The target was an Imm40 family immunity protein from Bacteroidales, possibly a single domain of it.

Target sequence: AYLQNRSFTKYHKSCPSKSETLRIAEEYYNSNIPILGGDVYFFNNGNIKPTYDNWYCNRNNSETSYEYVARSYQVACDYIKKYPDNANIFFSIVKGHIDE

Starting nanobody, numbered sequentially: QVQLQESGGGLVQAGGSLRLSCAASGRTSSIAIVAWFRQTPGKEREFVAAISWQGGTTLYADSVKGRLTISRGNAKNTVSLQMNVLKPDDTAVYYCAAMLRRRSGGFDYWGQGTQVTVSS

A model of the two together, with the target as the first chain:
């Protein structure tokens, strides 16, 4: 039963896609794979539609591949964490390739 | 241009399992989401499960949650649907479909379908 004196943030809907996408982004980072960007989709009653919200991270001319990998990871994490929580959204991220 | 081909359908007893596979070819780097749909004669096509192309995010219809698992397949450019504890109600043609990045926002590419029949 719910109490009169309940916690000050009574249930915020989690966004499972945030935690799962952040986990994969970290795997890419640990594998030295840059993240080129990503897209956000809305899911409702079996219907999947793009929100057209997205981000991208192009390599700067002066970056080493390792600098780019690190920055692209941070850009992706920042975008995902900042995106409003919603149980009905999910992210699709696009990995790149490391230079040789 | 993306082409999709389903495999793995067949006849199975209730309570049994099947593993469906969807092989993608063509411009597979443009794929954002792969989904499974199913259809019985005379009814509208029904969403079953979806996975982001990189494999980390999955979605399921409530009717299949806990029994069906979508994943990236072992072979390159494949998606699998593991189907456990099958019920006669799961009998349908199962279609694999792809939504491309930055397109019309729909599932524009479809396989020909694979029949799953669950006998009581």
């Amino acid at each position: 039963a719910y109490l009169q004196n309940r916690s000050f943030t009574k249930y915020h809907k989690s966004c499972p896609s945030k935690s799962e996408t952040l986990r994969i982004a970290e795997e890419y980072y640990n594998s030295n794979i840059p993240i080129l960007g990503g897209d956000v989709y809305f899911f409702n009653n079996g219907n999947i539609k793009p929100t057209y919200d997205n981000w991208y991270c192009n390599r700067n001319n002066s970056e080493t591949s390792y600098e780019y990998v690190a920055r692209s990871y941070q850009v992706a994490c920042d975008y995902i964490k900042k995106y409003p929580d919603n149980a009905n959204i999910f992210f699709s991220i696009v990995k790149g390739h490391i230079d040789e | 241009q993306v082409q999709l081909q389903e495999s793995g359908g067949g006849l199975v007893q209730a309570g049994g399992s099947l593993r469906l596979s969807c092989a993608a070819s063509g411009r597979t780097s443009s794929i954002a989401i792969v989904a499974w749909f199913r259809q019985t004669p005379g009814k509208e096509r029904e969403f079953v499960a979806a996975i982001s192309w990189q494999g980390g995010t999955t979605l399921y219809a409530d009717s299949v949650k806990g029994r069906l698992t979508i994943s990236r397949g072992n072979a390159k450019n494949t998606v699998s649907l593991q189907m456990n504890v099958l019920k006669p109600d799961d009998t349908a043609v199962y279609y694999c479909a792809a939504m491309l990045r930055r397109r019309s926002g729909g599932f524009d590419y479809w396989g020909q379908g694979t029949q799953v029949t669950v006998s009581s």

All structures and binding outcomes here were computed rather than measured.

The first mutant carried T57M in the binder's CDR2, where threonine rested against target Phe90. Its predicted strength of binding persisted, and the starting design remained the baseline. Methionine lay against the same ring, so the longer side chain apparently added little.

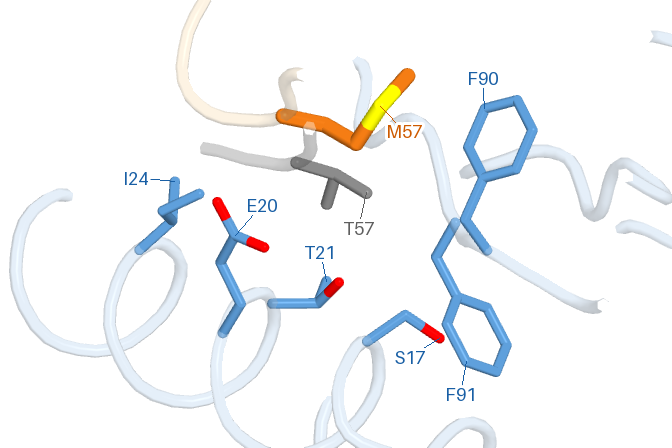
T57M near target Ser17, Glu20 and Phe90, with the old side chain gray, the new one orange and target residues blue. Dashes in these pictures mark polar contacts in a single prediction; the text counts only contacts that most of the models share.

R102Y replaced a CDR3 arginine that formed a salt bridge with target Asp39 and a hydrogen bond with Asn54. With it in place, the binder was predicted to match the baseline, and arginine stayed. Tyrosine found no stable partner, while binder Ser52 gained contact with target Phe90. The salt bridge may have contributed little, as is common near solvent.

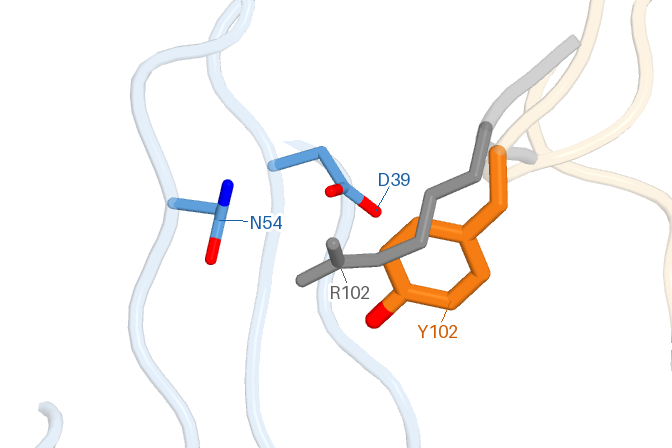
R102Y beside target Asp39 and Asn54.

G55N added a side chain to a CDR2 glycine that only grazed target Ile24. The predicted binding call fell far below the baseline. The complex could not be modelled with confidence, leaving no contacts to interpret. Glycine may have allowed a tight turn or a close approach that asparagine could not.

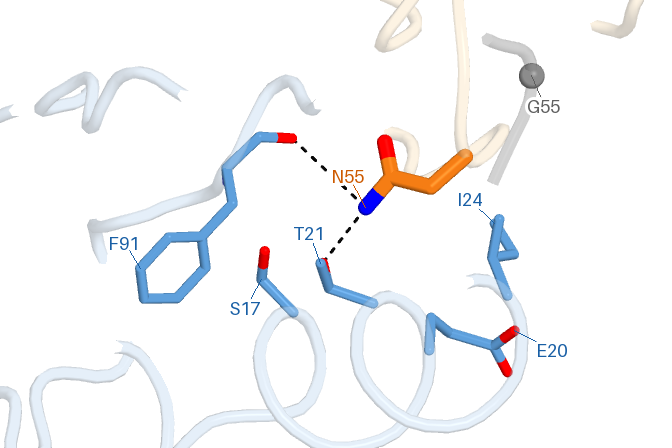
G55N near target Thr21, Ile24 and Phe91.

R101H changed a CDR3 arginine that leaned on target Val94. Predicted binding grew stronger, and this mutant became the baseline. Histidine hydrogen-bonded to target Asp39 and Ser92 and lay along Ser92, Ile93 and Val94. Elsewhere, binder Ile33 reached target Ile48, Gln54 bonded to the backbone of Phe91, and Thr57 bonded to Glu20. A compact ring able to both pack and hydrogen-bond probably suited this partly polar stretch of sheet.

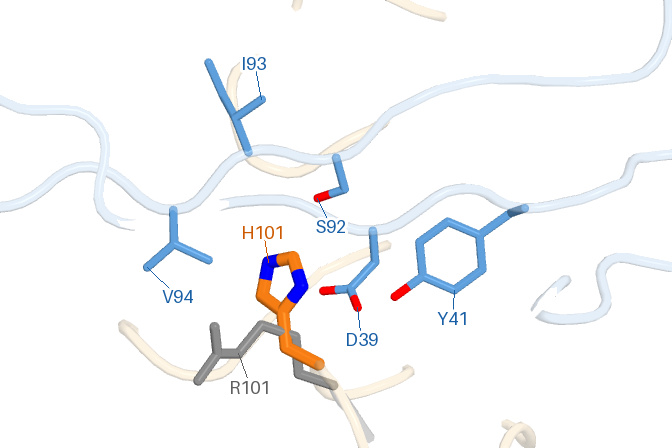
R101H among target Asp39, Ser92, Ile93 and Val94.

G55N was then tried alongside His101, with the glycine still just brushing target Ile24. The binder was predicted to underperform the baseline by a wide margin. Again no reliable complex emerged, suggesting a local need for glycine that the CDR3 change had not relieved.

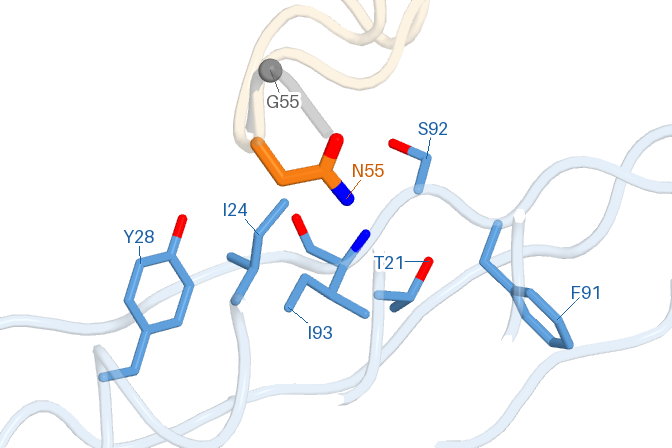
G55N near target Ile24, Tyr28 and Phe91.

A50L enlarged a CDR2 alanine that had only marginal contact with target Ile48. The computed call was much weaker binding than the baseline's. Leucine reached target Phe43, Ile48 and Phe90, but binder Ile33 and Leu59 both lost Ile48, and His101 lost its bond to Ser92. Although the chemistry matched this hydrophobic patch, the added bulk seemed to displace neighbors that already covered it.

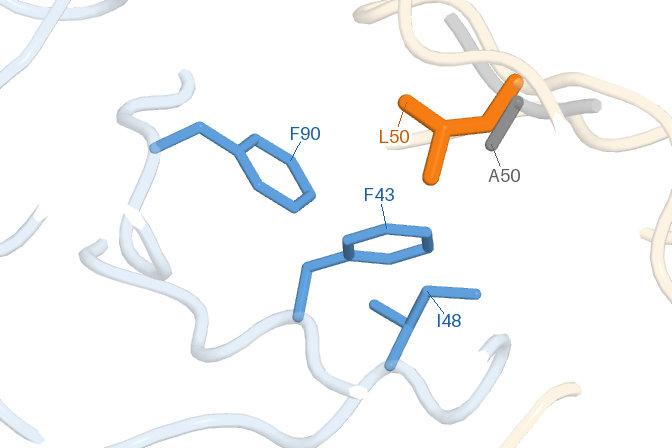
A50L facing target Phe43, Ile48 and Phe90.

G56A added a methyl group in CDR2, where glycine skimmed Glu20, Arg23 and Ile24 on the target's helix. Predicted binding strength held steady, and the mutation was set aside. Alanine settled against Ile24, while binder His101 lost its hydrogen bond to target Ser92. The small gain and loss may have cancelled.

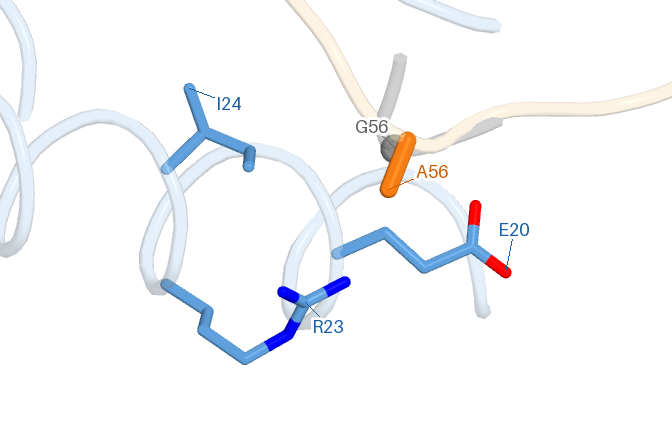
G56A beside target Glu20, Arg23 and Ile24.

S52T altered a CDR2 serine that, in the baseline, hardly reached target Phe91. This mutant was predicted to outbind the baseline and took its place. Threonine packed against target Phe90, although binder Ala32 lost contact with Tyr41. The extra methyl probably filled a small space beside the aromatic ring while keeping the side chain short.

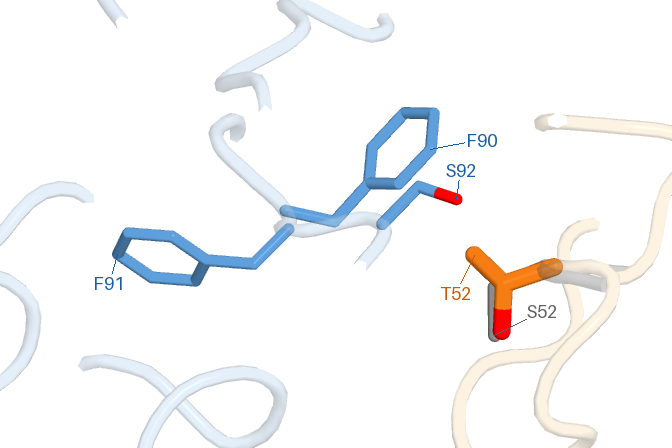
S52T against target Phe90, Phe91 and Ser92.

T57V exchanged a hydroxyl for a methyl on the threonine that now hydrogen-bonded to target Ser17 and touched Phe90. Predicted binding weakened sharply relative to the baseline. Valine lost both contacts and sat against Glu20. Binder Thr52 gained target Ser92 and the Gly55 backbone bonded to Tyr28, but His101 no longer packed against Ser92. Because valine and threonine are nearly the same shape, the missing hydroxyl was the likeliest cause.

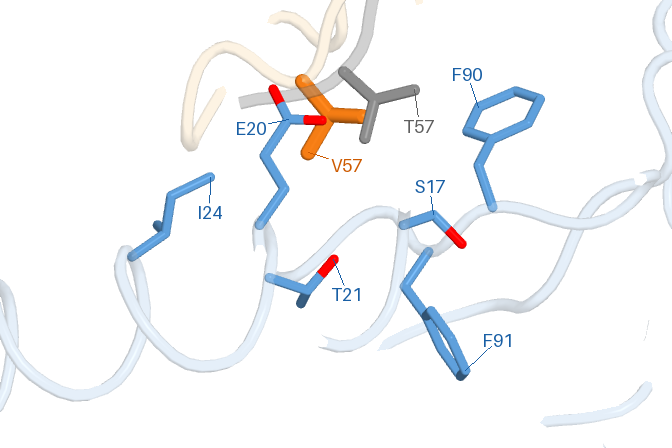
T57V near target Ser17, Glu20 and Phe90.

I33L moved the branch point of a CDR1 side chain lying across target Tyr41, Ile48 and Phe90. The predicted strength of binding shrank, so isoleucine stayed. Leucine kept the same partners, binder Ala32 regained Tyr41, and Arg102 added contact with Tyr56 and a backbone hydrogen bond to Asp39. Binder Thr57, however, lost its bond to target Ser17. That loss or a subtly poorer fit may have mattered, but the contacts gave no clear explanation.

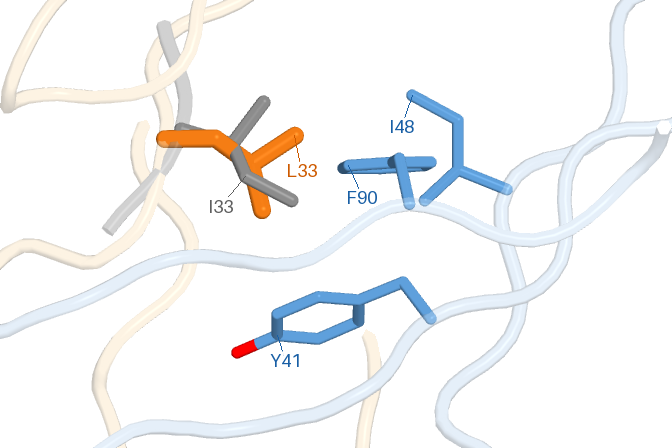
I33L over target Tyr41, Ile48 and Phe90.

A50Y put an aromatic ring in place of the alanine at the edge of target Ile48. With tyrosine there, the modelled binder fell far short of the baseline. No trustworthy arrangement of the complex was found. Together with the leucine result, this suggested that position 50 had little spare room.

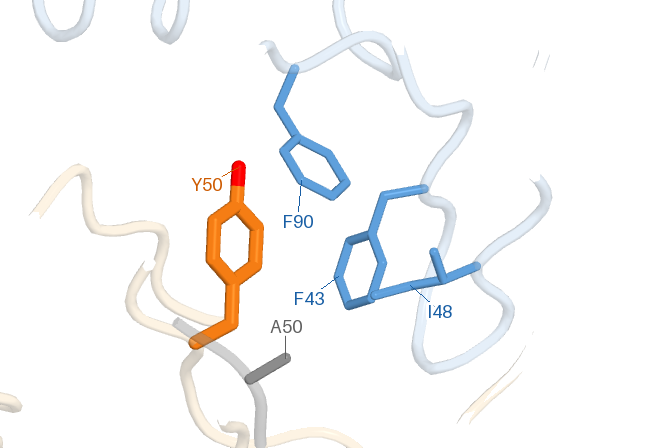
A50Y near target Phe43, Ile48 and Phe90.

T57R brought a long, positive side chain to the threonine's site between target Ser17 and Phe90. The predicted call was weaker binding than the baseline's. Arginine kept Phe90 and formed a salt bridge with Glu20, and binder Arg102 picked up target Tyr56, but the Ser17 bond was gone. A flexible charge pair apparently did not make up for a short, well-placed hydroxyl.

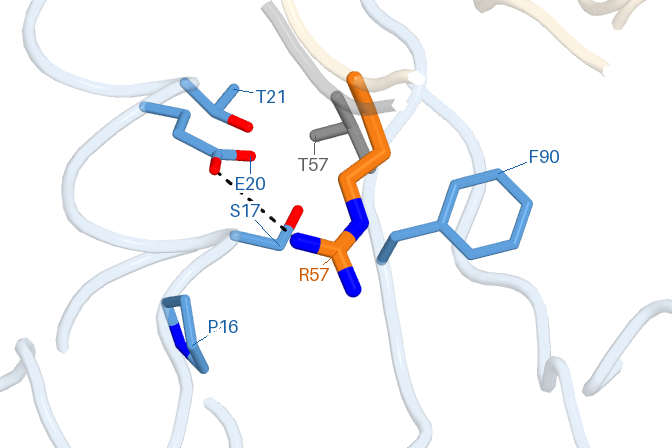
T57R near target Ser17, Glu20 and Phe90.

The next mutant combined Q54D and G56A in CDR2. Gln54 had touched target Ile24, Ser92 and Ile93, hydrogen-bonding to Ser92 and the backbone of Phe91 and Ile93, while Gly56 had grazed Glu20 and Ile24. Predicted binding strengthened, and both mutations entered the baseline. Aspartate kept only the packing and backbone bond with Ile93, and alanine rested on Glu20 and Ile24. Binder Ala32 regained target Tyr41, and Thr52 added Ser92. The loop may have seated better as a whole. G56A had been neutral on an earlier baseline, but Q54D was never tried alone, so neither could take the credit.

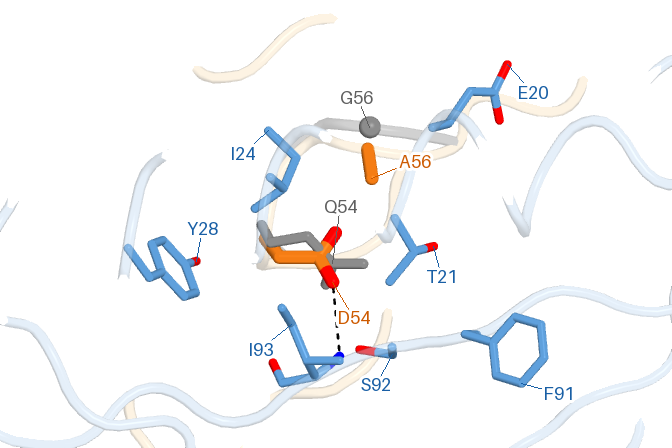
Q54D and G56A near target Glu20, Ile24, Ser92 and Ile93.

T52L and A56H together enlarged the threonine on target Phe90 and Ser92 and the alanine on Glu20 and Ile24. The binder was expected to underperform the baseline badly. Both new residues kept those partners, but binder Ala32 lost target Tyr41 and its backbone bond to Ser92, and Asp54 lost its bond to the Ile93 backbone. Extra bulk at either site, or both, probably pushed the loops away from the strand.

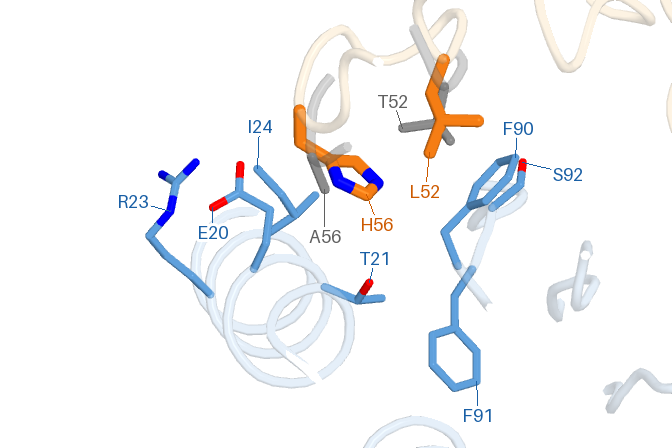
T52L and A56H near target Glu20, Ile24, Phe90 and Ser92.

T57F was paired with the reversion H101R. Thr57 had hydrogen-bonded to target Ser17 and Glu20 and touched Phe90, while His101 had bonded to Asp39 and packed against Asp39, Ser92 and Val94. Predicted binding weakened relative to the baseline, and neither mutation was kept. Phenylalanine contacted target Pro16, Ser17 and Phe90 without the hydrogen bonds. Arginine formed a salt bridge with Asp39 and bonded to Ser92 and the backbone of Ser92 and Ile93. Binder Arg102 added packing against Asp39, but framework Phe47 lost target Phe43 and Ile48. Losing the hydroxyl, the histidine or that hydrophobic cover could each have contributed.

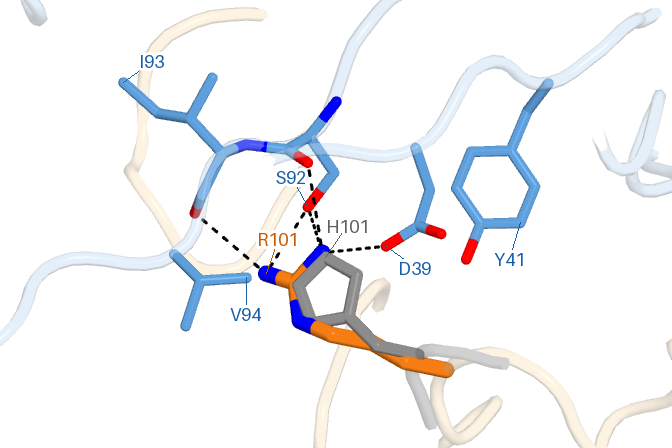
H101R among target Asp39, Ser92, Ile93 and Val94.

A56S added a hydroxyl to the alanine resting on target Glu20 and Ile24. Predicted binding stayed about level, so alanine was retained. Serine kept both contacts and hydrogen-bonded to target Thr21, while binder Asp54 gained Ile24. The new bond may only have repaid the cost of taking a hydroxyl out of water.

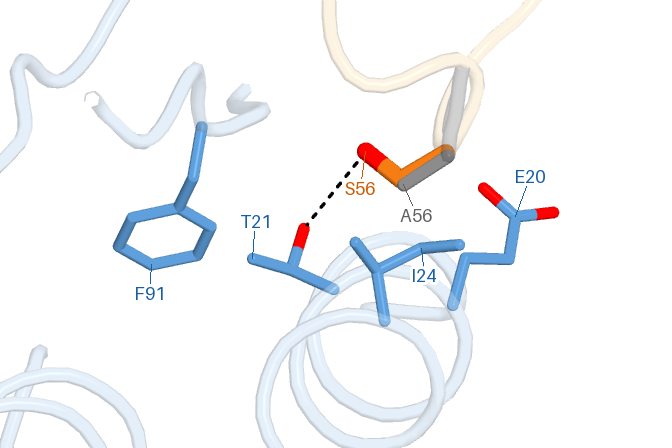
A56S beside target Glu20, Thr21 and Ile24.

The best design carried S52T, Q54D, G56A and R101H. It had a confidently modelled interface and was predicted to bind far better than the starting nanobody.

Final sequence: QVQLQESGGGLVQAGGSLRLSCAASGRTSSIAIVAWFRQTPGKEREFVAAITWDGATTLYADSVKGRLTISRGNAKNTVSLQMNVLKPDDTAVYYCAAMLHRRSGGFDYWGQGTQVTVSS

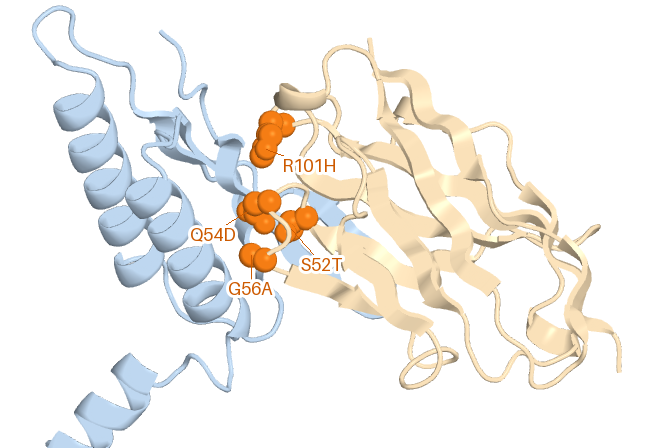
The final complex, with the target pale blue, the binder pale orange, and S52T, Q54D, G56A and R101H as orange spheres.

Overall, the predictions favored close hydrophobic cover of target Tyr41, Phe43, Ile48 and Phe90, supplied by binder Ile33, Phe47, Leu59, Met99 and Phe107. Of these, only Ile33 was varied, and it outperformed leucine. Along the target strand from Ser92 to Val94, they favored compact polar residues: threonine at binder position 52, histidine at 101, and aspartate at 54 when paired with Ala56, with the Ala32 backbone bonding to Ser92. Facing the target helix, they favored threonine at 57, whose hydroxyl reached Ser17 and Glu20, although methionine had matched it before those bonds appeared. Position 56 accepted alanine or serine, and Arg102 had proved replaceable in the starting design.

The changes to avoid, by these predictions, were bulk at binder position 50, asparagine in place of Gly55, enlarging 52 and 56 together, and giving up the Thr57 hydroxyl once it was engaged. New salt bridges and extra contacts did not by themselves improve predicted binding, and the gains came from small or compact side chains that left the hydrophobic patch covered.